# Mutational analysis of a minibinder against a Nocardia DUF4254 domain-containing protein

The target was a DUF4254 domain-containing protein from Nocardia.

Target sequence: MTSTAFEQDSPLPTGMTILGAVLGWSEGEDLADPILAGAVELVEIARAEGLAGERLSAARAEQMRRIDTAVAEALPVPSIATPPHTETVAMSLARMASYAARLDDSHTATSLIMVWGPLFELAVALDGLLTDLAVGRRRVPLSIWWAGLGATAHTPEHP

Starting binder sequence: MEELKKKLLKADLDEQIKLFREFLKENGISESEVDIPELRQFPADLMKQYRKEHPEDKDPSEMQEKLVLFFRHIMQIAVLAKFFKN

Modelled complex:
Amino acid sequence: MTSTAFEQDSPLPTGMTILGAVLGWSEGEDLADPILAGAVELVEIARAEGLAGERLSAARAEQMRRIDTAVAEALPVPSIATPPHTETVAMSLARMASYAARLDDSHTATSLIMVWGPLFELAVALDGLLTDLAVGRRRVPLSIWWAGLGATAHTPEHP
Amino acid sequence: MEELKKKLLKADLDEQIKLFREFLKENGISESEVDIPELRQFPADLMKQYRKEHPEDKDPSEMQEKLVLFFRHIMQIAVLAKFFKN
Repeated sequence: MTSTAFEQDSPLPTGMTILGAVLGWSEGEDLADPILAGAVELVEIARAEGLAGERLSAARAEQMRRIDTAVAEALPVPSIATPPHTETVAMSLARMASYAARLDDSHTATSLIMVWGPLFELAVALDGLLTDLAVGRRRVPLSIWWAGLGATAHTPEHP
Repeated sequence: MEELKKKLLKADLDEQIKLFREFLKENGISESEVDIPELRQFPADLMKQYRKEHPEDKDPSEMQEKLVLFFRHIMQIAVLAKFFKN
């Protein structure tokens, strides 16, 4: 009963399940979930970027798009009145993936604090966001609309 | 080693931490010298074993979250040990 109530039929994974995915714990049927599969791919992209010294921006953007599409498809269309969060799920996930990739090279206490601490804090925050999304308390920004406008919206800044 | 993994999958957090520290001591591994990739792999190996022993569990999210908490604590042990070594 308690386990079922804790994990009852949310259309989205928990932030802790996503943390497991970026740490490399997801296998098999877990990866049928495009959010978890995308998380794994984002870590691999971050690792490849670190090894090659090369930006893989197109690959990363594609995985982020797939993640945000999966989130949107899992949820009913939100009301415009629903308070928006500041960024999409994929944006938070990409940041988590970057920290997870850096853990491989974090051997001193200082480097571990600067990598693990933020990674765990992001996972906790993402868990709260995913819960709020699932119950309709928050929505993510309209990324499909802003993606087209995003190319122009990032140009002007208000002084 | 398989016996340890079975104990860890059944243990609560306090016992998990105790077993982890005993494992390090028995293998001559200082907490300050723990390899982070191996530390990261340890809960992954536990999750893999859980899936093998419980193929009927279609959604093992509860076990995965338990192992996240375990990982959080062993990571904290390793970080603190490395910090106070100097």

All structures and binding outcomes were computed, and none was measured experimentally.

## The surface around target L23 and W25

In round 1, F71V was predicted to be highly detrimental to binding. In the parent, F71 on binder helix 4 packed against target L23, W25 and W116, whereas the mutant could not be placed reliably. Valine was probably too short to span these hydrophobic side chains.

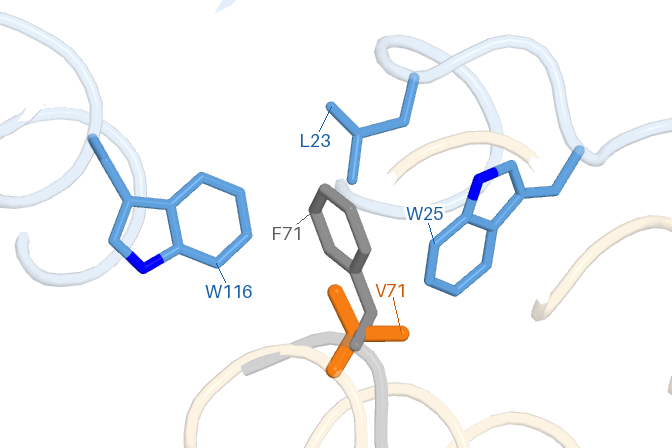
F71V beside target L23, W25 and W116, with the old side chain gray, the new one orange and target residues blue. These views use one predicted model apiece and draw its polar contacts as dashes; the text counts only contacts that most of the models share.

With R40A in place in round 2, the modelled binder fell far below the parent, and its binding mode was uncertain. R40, on binder helix 3, had hydrogen-bonded to the backbone of target V22, L23 and A100 and formed a salt bridge with D104. It also packed on L23, and its own backbone bonded to W25. Losing the side-chain network apparently outweighed any relief from the like charge of nearby target R47.

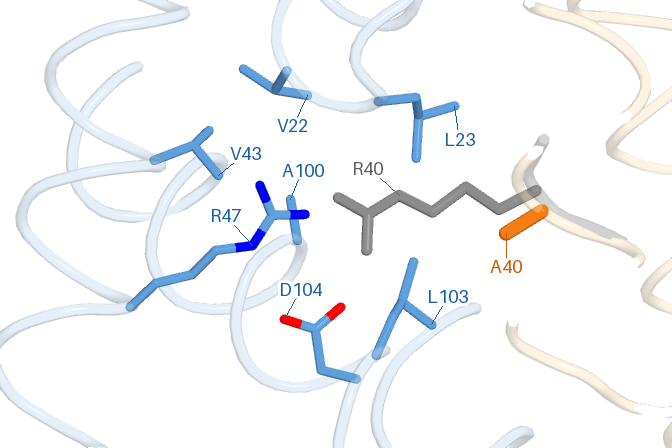
R40A with target V22, L23, R47, A100 and D104.

According to the structural model, V68L in round 3 left binding essentially unaffected. On helix 4, valine had touched target W25, and leucine also reached M16 and L19. Binder M47 and L67 gained packing on W25, while binder K82 lost target A109. The extra contacts brought no net benefit, and the parent was retained.

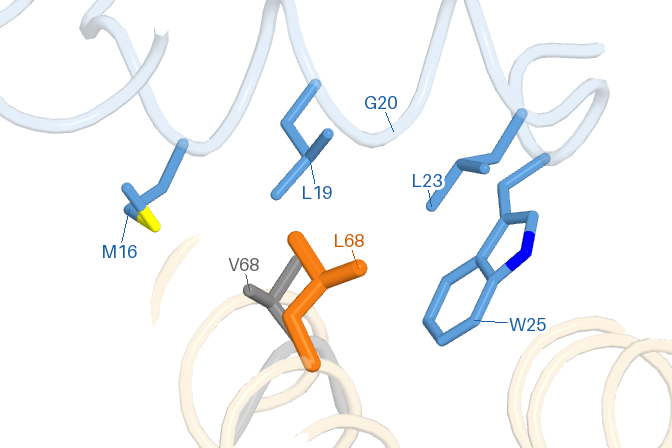
V68L with target M16, L19, G20, L23 and W25.

In round 4, the A44I binder was expected to bind less avidly than the parent. A44 on helix 3 lay against target W25, and no dependable complex emerged with isoleucine. A branched side chain may have crowded the indole ring.

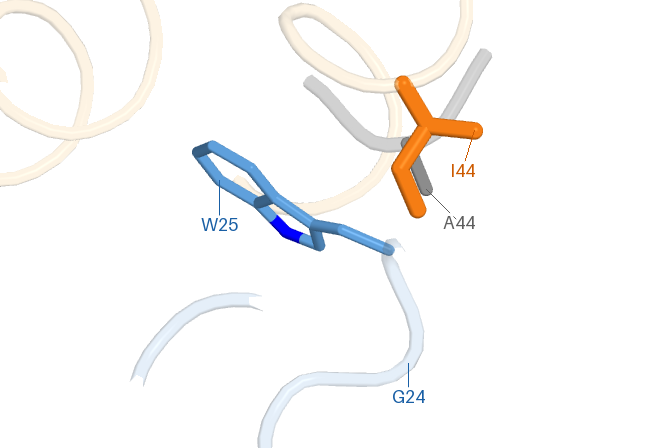
A44I beside target G24 and W25.

## Binder helix 4 near target T17 and G20

Applied in round 5, S61P was predicted to harm binding severely, leaving the complex poorly defined. Binder S61 had only grazed target T17, so lost contact was an unlikely cause. Proline lacks a backbone amide hydrogen and may have disturbed this part of helix 4.

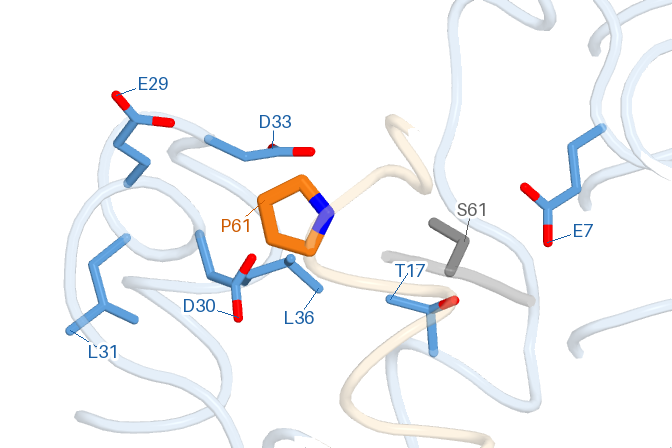
S61P laid onto the parent's pose, near target T17, E29 and D30.

With Q64M in round 6, the binder appeared in the model to outbind the parent. Binder Q64 had made only glancing contact with target T17, G20, A21, W25, S26 and D30, whereas methionine packed on G20 and W25. A flexible nonpolar chain plausibly suited the surface left open by glycine beside the indole. Binder R51, E65 and V68 also gained packing on target E27, T14 and L19, respectively. This mutant became the parent.

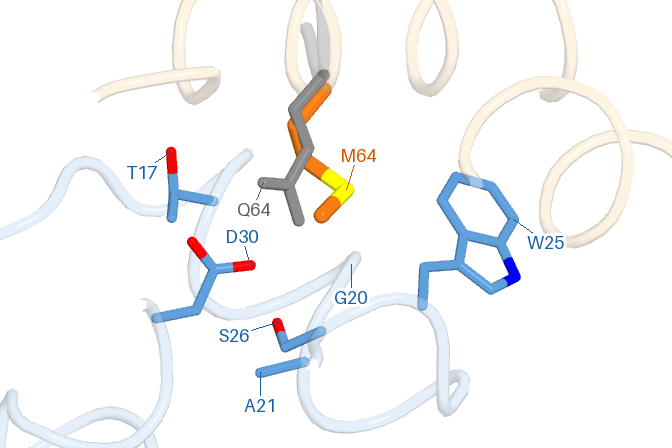
Q64M with target T17, G20, A21, W25, S26 and D30.

The model indicated that V68F, in round 7, sharply decreased binding. Binder V68 now packed against target M16, L19 and W25, but the phenylalanine mutant had no convincing placement. Since leucine had been tolerated earlier, the site seemed to accept an aliphatic chain but not a rigid, bulkier ring.

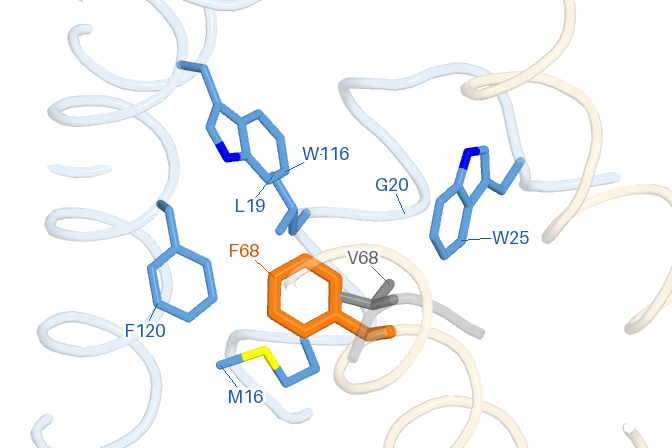
V68F among target M16, L19, W25, W116 and F120.

## The target's acidic edge and binder helix 1

In round 8, the R51M binder was expected to bind far less avidly than the parent, and its position on the target was unresolved. R51 on helix 3 had formed a salt bridge with target D30, hydrogen-bonded to the W25 backbone and packed on E27. Methionine could mimic the arginine stem but not its charged tip, which this acidic edge probably required.

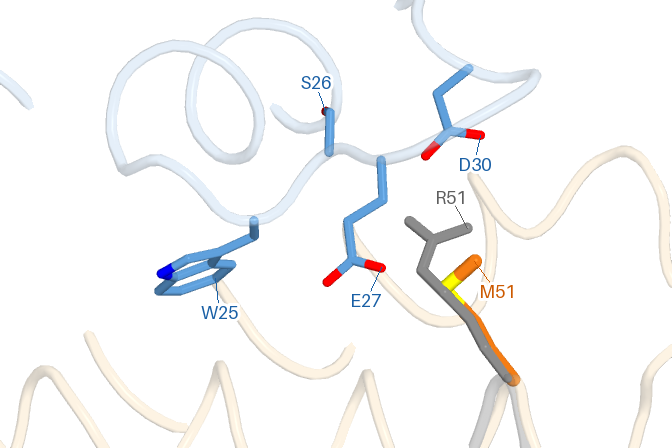
R51M laid onto the parent's pose, with target W25, S26, E27 and D30.

In round 9, L8M was predicted to be highly beneficial for binding. Neither leucine nor methionine at this helix 1 position contacted the target consistently. Elsewhere, binder I36 gained packing on target L103, binder K82 gained a hydrogen bond to the H107 backbone, and binder E65 lost packing on T14. These shifts did not clearly explain so large a gain, although altered packing within the binder was possible. L8M was carried forward.

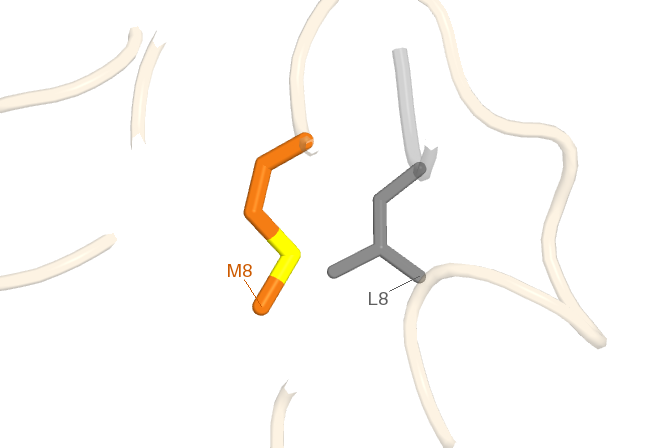
L8M, with no target residue close enough to be drawn.

## The faces against target W25 and W116

With P43I, K58D and F71L combined in round 10, the modelled binder greatly underperformed the parent and lacked a trustworthy pose. Binder P43 had packed on target W25, and F71 on L23, W25 and W116. Binder K58, in a loop, had brushed target E29, which aspartate might repel. The individual contributions could not be separated.

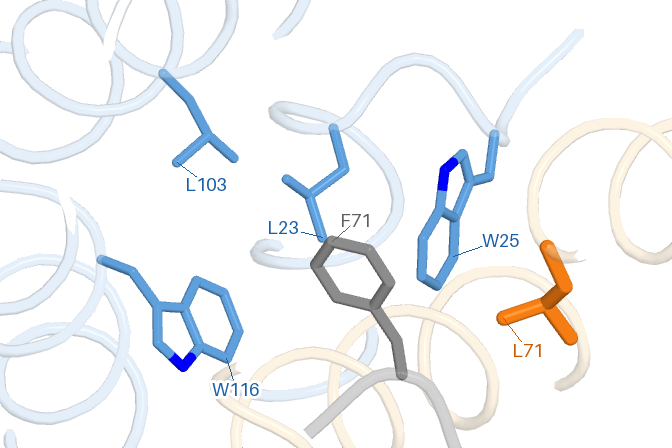
F71L from the triple mutant, laid onto the parent's pose, with target L23, W25, L103 and W116.

According to the model, A44E in round 11 greatly decreased binding, and no reliable complex formed. Glutamate put both bulk and charge where alanine had rested against target W25. Together with A44I, this suggested that the position had little room, with charge perhaps adding a further penalty.

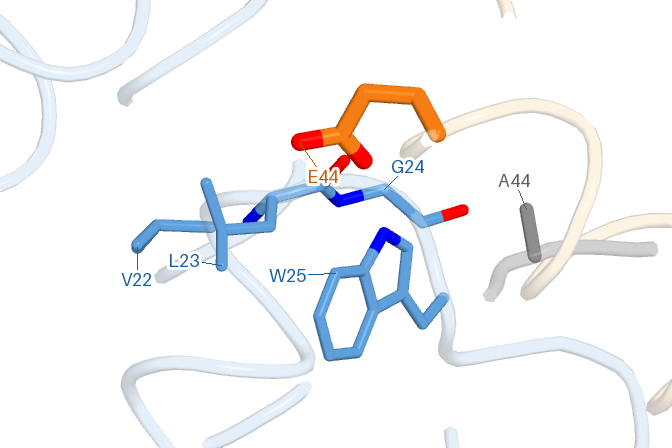
A44E laid onto the parent's pose, beside target V22, L23, G24 and W25.

In round 12, the binder with I36M, L67Y and M75E was expected to bind much less avidly than the parent, with no well-defined placement. Binder I36 had packed on target L103 and L112, L67 had skimmed W25, and M75 had packed on W116. A carboxylate against that tryptophan was a plausible liability, but no mutation was isolated.

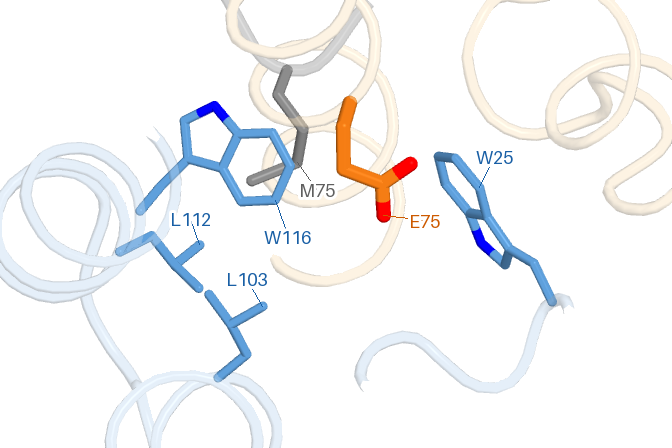
M75E from the triple mutant, with target W25, L103, L112 and W116.

## The rim near target M16 and H107

Applied in round 13, E65K was predicted to be neutral for binding. Binder E65 had hydrogen-bonded to target T14 and packed on M16, whereas lysine only brushed M16. Tolerance of a charge reversal suggested that these contacts contributed little. The parent kept glutamate.

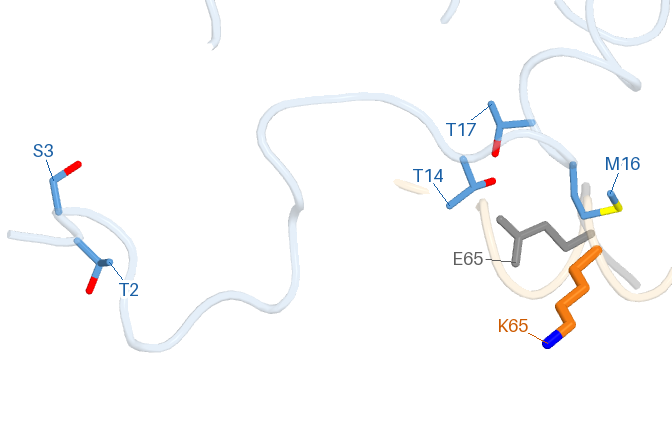
E65K near target T14, M16 and T17.

With P37D in round 14, the binder appeared in the model to fall far short of the parent. P37 on helix 3 had packed on target D104, while aspartate hydrogen-bonded to H107 instead. Binder E65 regained packing on target T14, but binder I36 lost L103 and R40 lost its bonds to the V22 and L23 backbone. Repulsion from D104 or loss of proline's rigidity may have shifted the helix, at a cost the new bond could not repay.

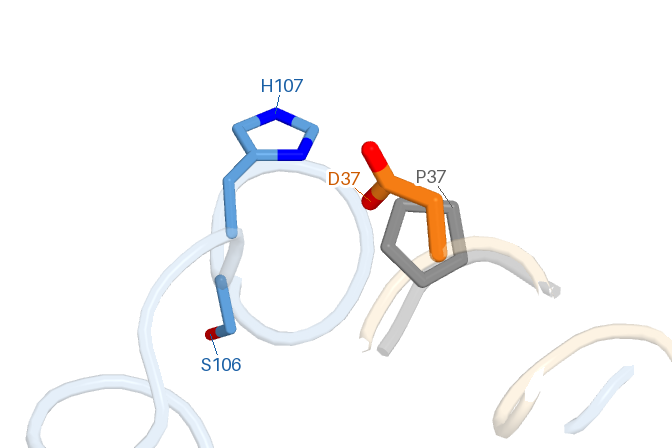
P37D with target S106 and H107, the parent laid onto the new pose.

## The hydrophobic patch from target W25 to F120

The model indicated that A44E, R72L and V79I together, in round 15, strongly decreased binding and left the pose uncertain. Binder A44 had contacted target W25, R72 had packed on W116 and F120, and V79 on L112 and I113. A44E alone had produced a similar predicted loss, so little could be inferred about the other two mutations.

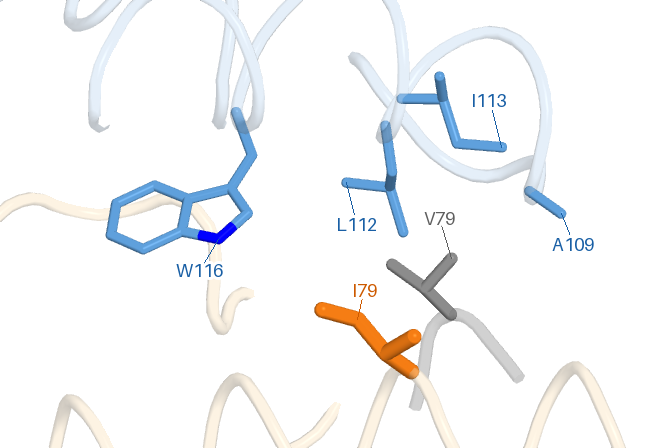
V79I from the triple mutant, laid onto the parent's pose, with target A109, L112, I113 and W116.

In round 16, the binder with F71L alone was expected to bind less avidly than the parent. Leucine kept target W25 and W116 but lost L23. Binder I36 and P37 exchanged target L103 and D104 for H107, while R40 gained packing on L103 and lost its bond to the V22 backbone. Together with F71V, this suggested that smaller aliphatic residues could not fill the ring's space.

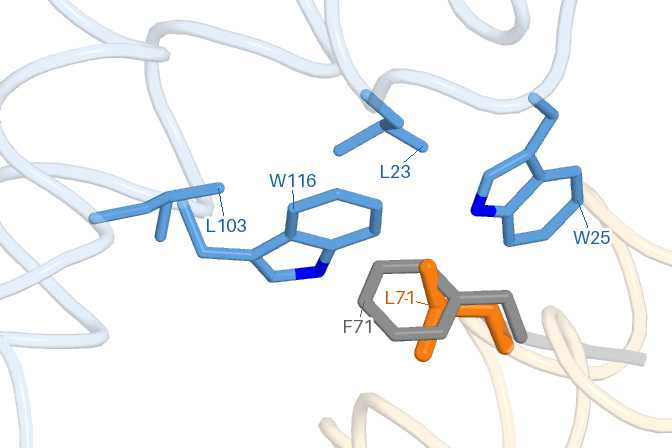
F71L with target L23, W25, L103 and W116.

In round 17, the combination of P43V, A44G and R72N was predicted to be beneficial for binding. Binder V43 preserved proline's packing on target W25, while G44 made only marginal contact with the ring that alanine had packed against. Binder N72 retained packing on target W116 and F120 and added a hydrogen bond to W116. Binder R40 also gained packing on W25, and F71 on L103. Extra room at W25 or the new bond may have helped, but neither was tested separately. All three mutations were kept.

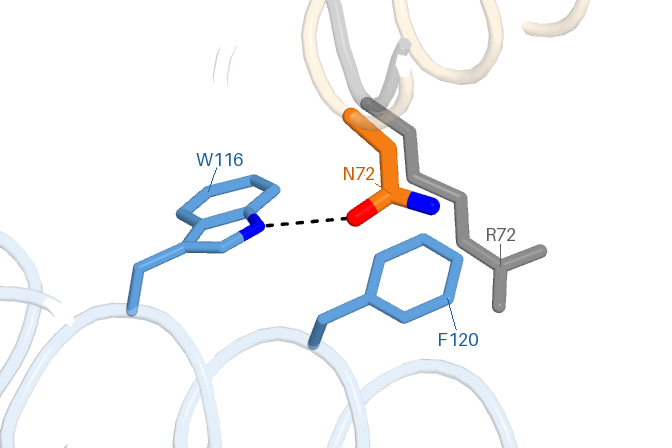
R72N from the triple mutant, with target W116 and F120.

## The resulting design and the target's preferences

The best design carried L8M, P43V, A44G, Q64M and R72N. It was predicted to bind far better than the starting binder, through a confidently modelled interface.

Final binder sequence: MEELKKKMLKADLDEQIKLFREFLKENGISESEVDIPELRQFVGDLMKQYRKEHPEDKDPSEMMEKLVLFFNHIMQIAVLAKFFKN

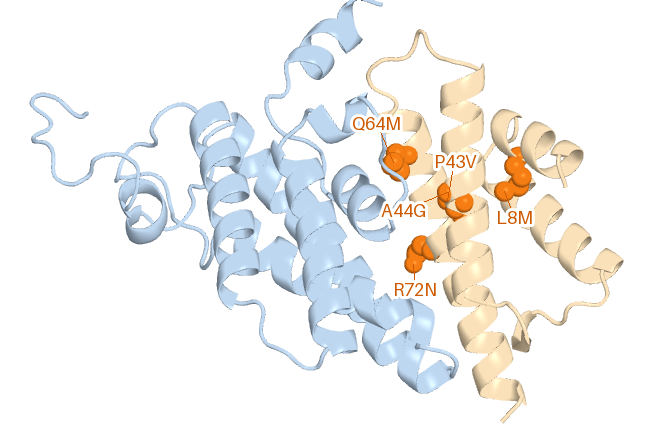
The final complex, with the target pale blue, the binder pale orange and the side chains that differ from the start as orange spheres.

The predictions favored a nonpolar surface around target W25, with phenylalanine at binder position 71, methionine at 64, valine or leucine at 68 and a very small residue at 44. They also favored arginine at binder positions 40 and 51, where it paired with target D104 and D30 and bonded to the target backbone. Binder I36, M75 and V79 covered target L103, L112, I113 and W116, although none was tested alone. Valine at 43 and asparagine at 72 were favored only in combination with G44, while methionine at 8 helped without steady target contact.

The predictions disfavored removing either arginine, shrinking F71, placing phenylalanine at 68, adding bulk or charge at 44, and introducing proline at 61 or aspartate in place of P37. Binder position 65 tolerated either charge.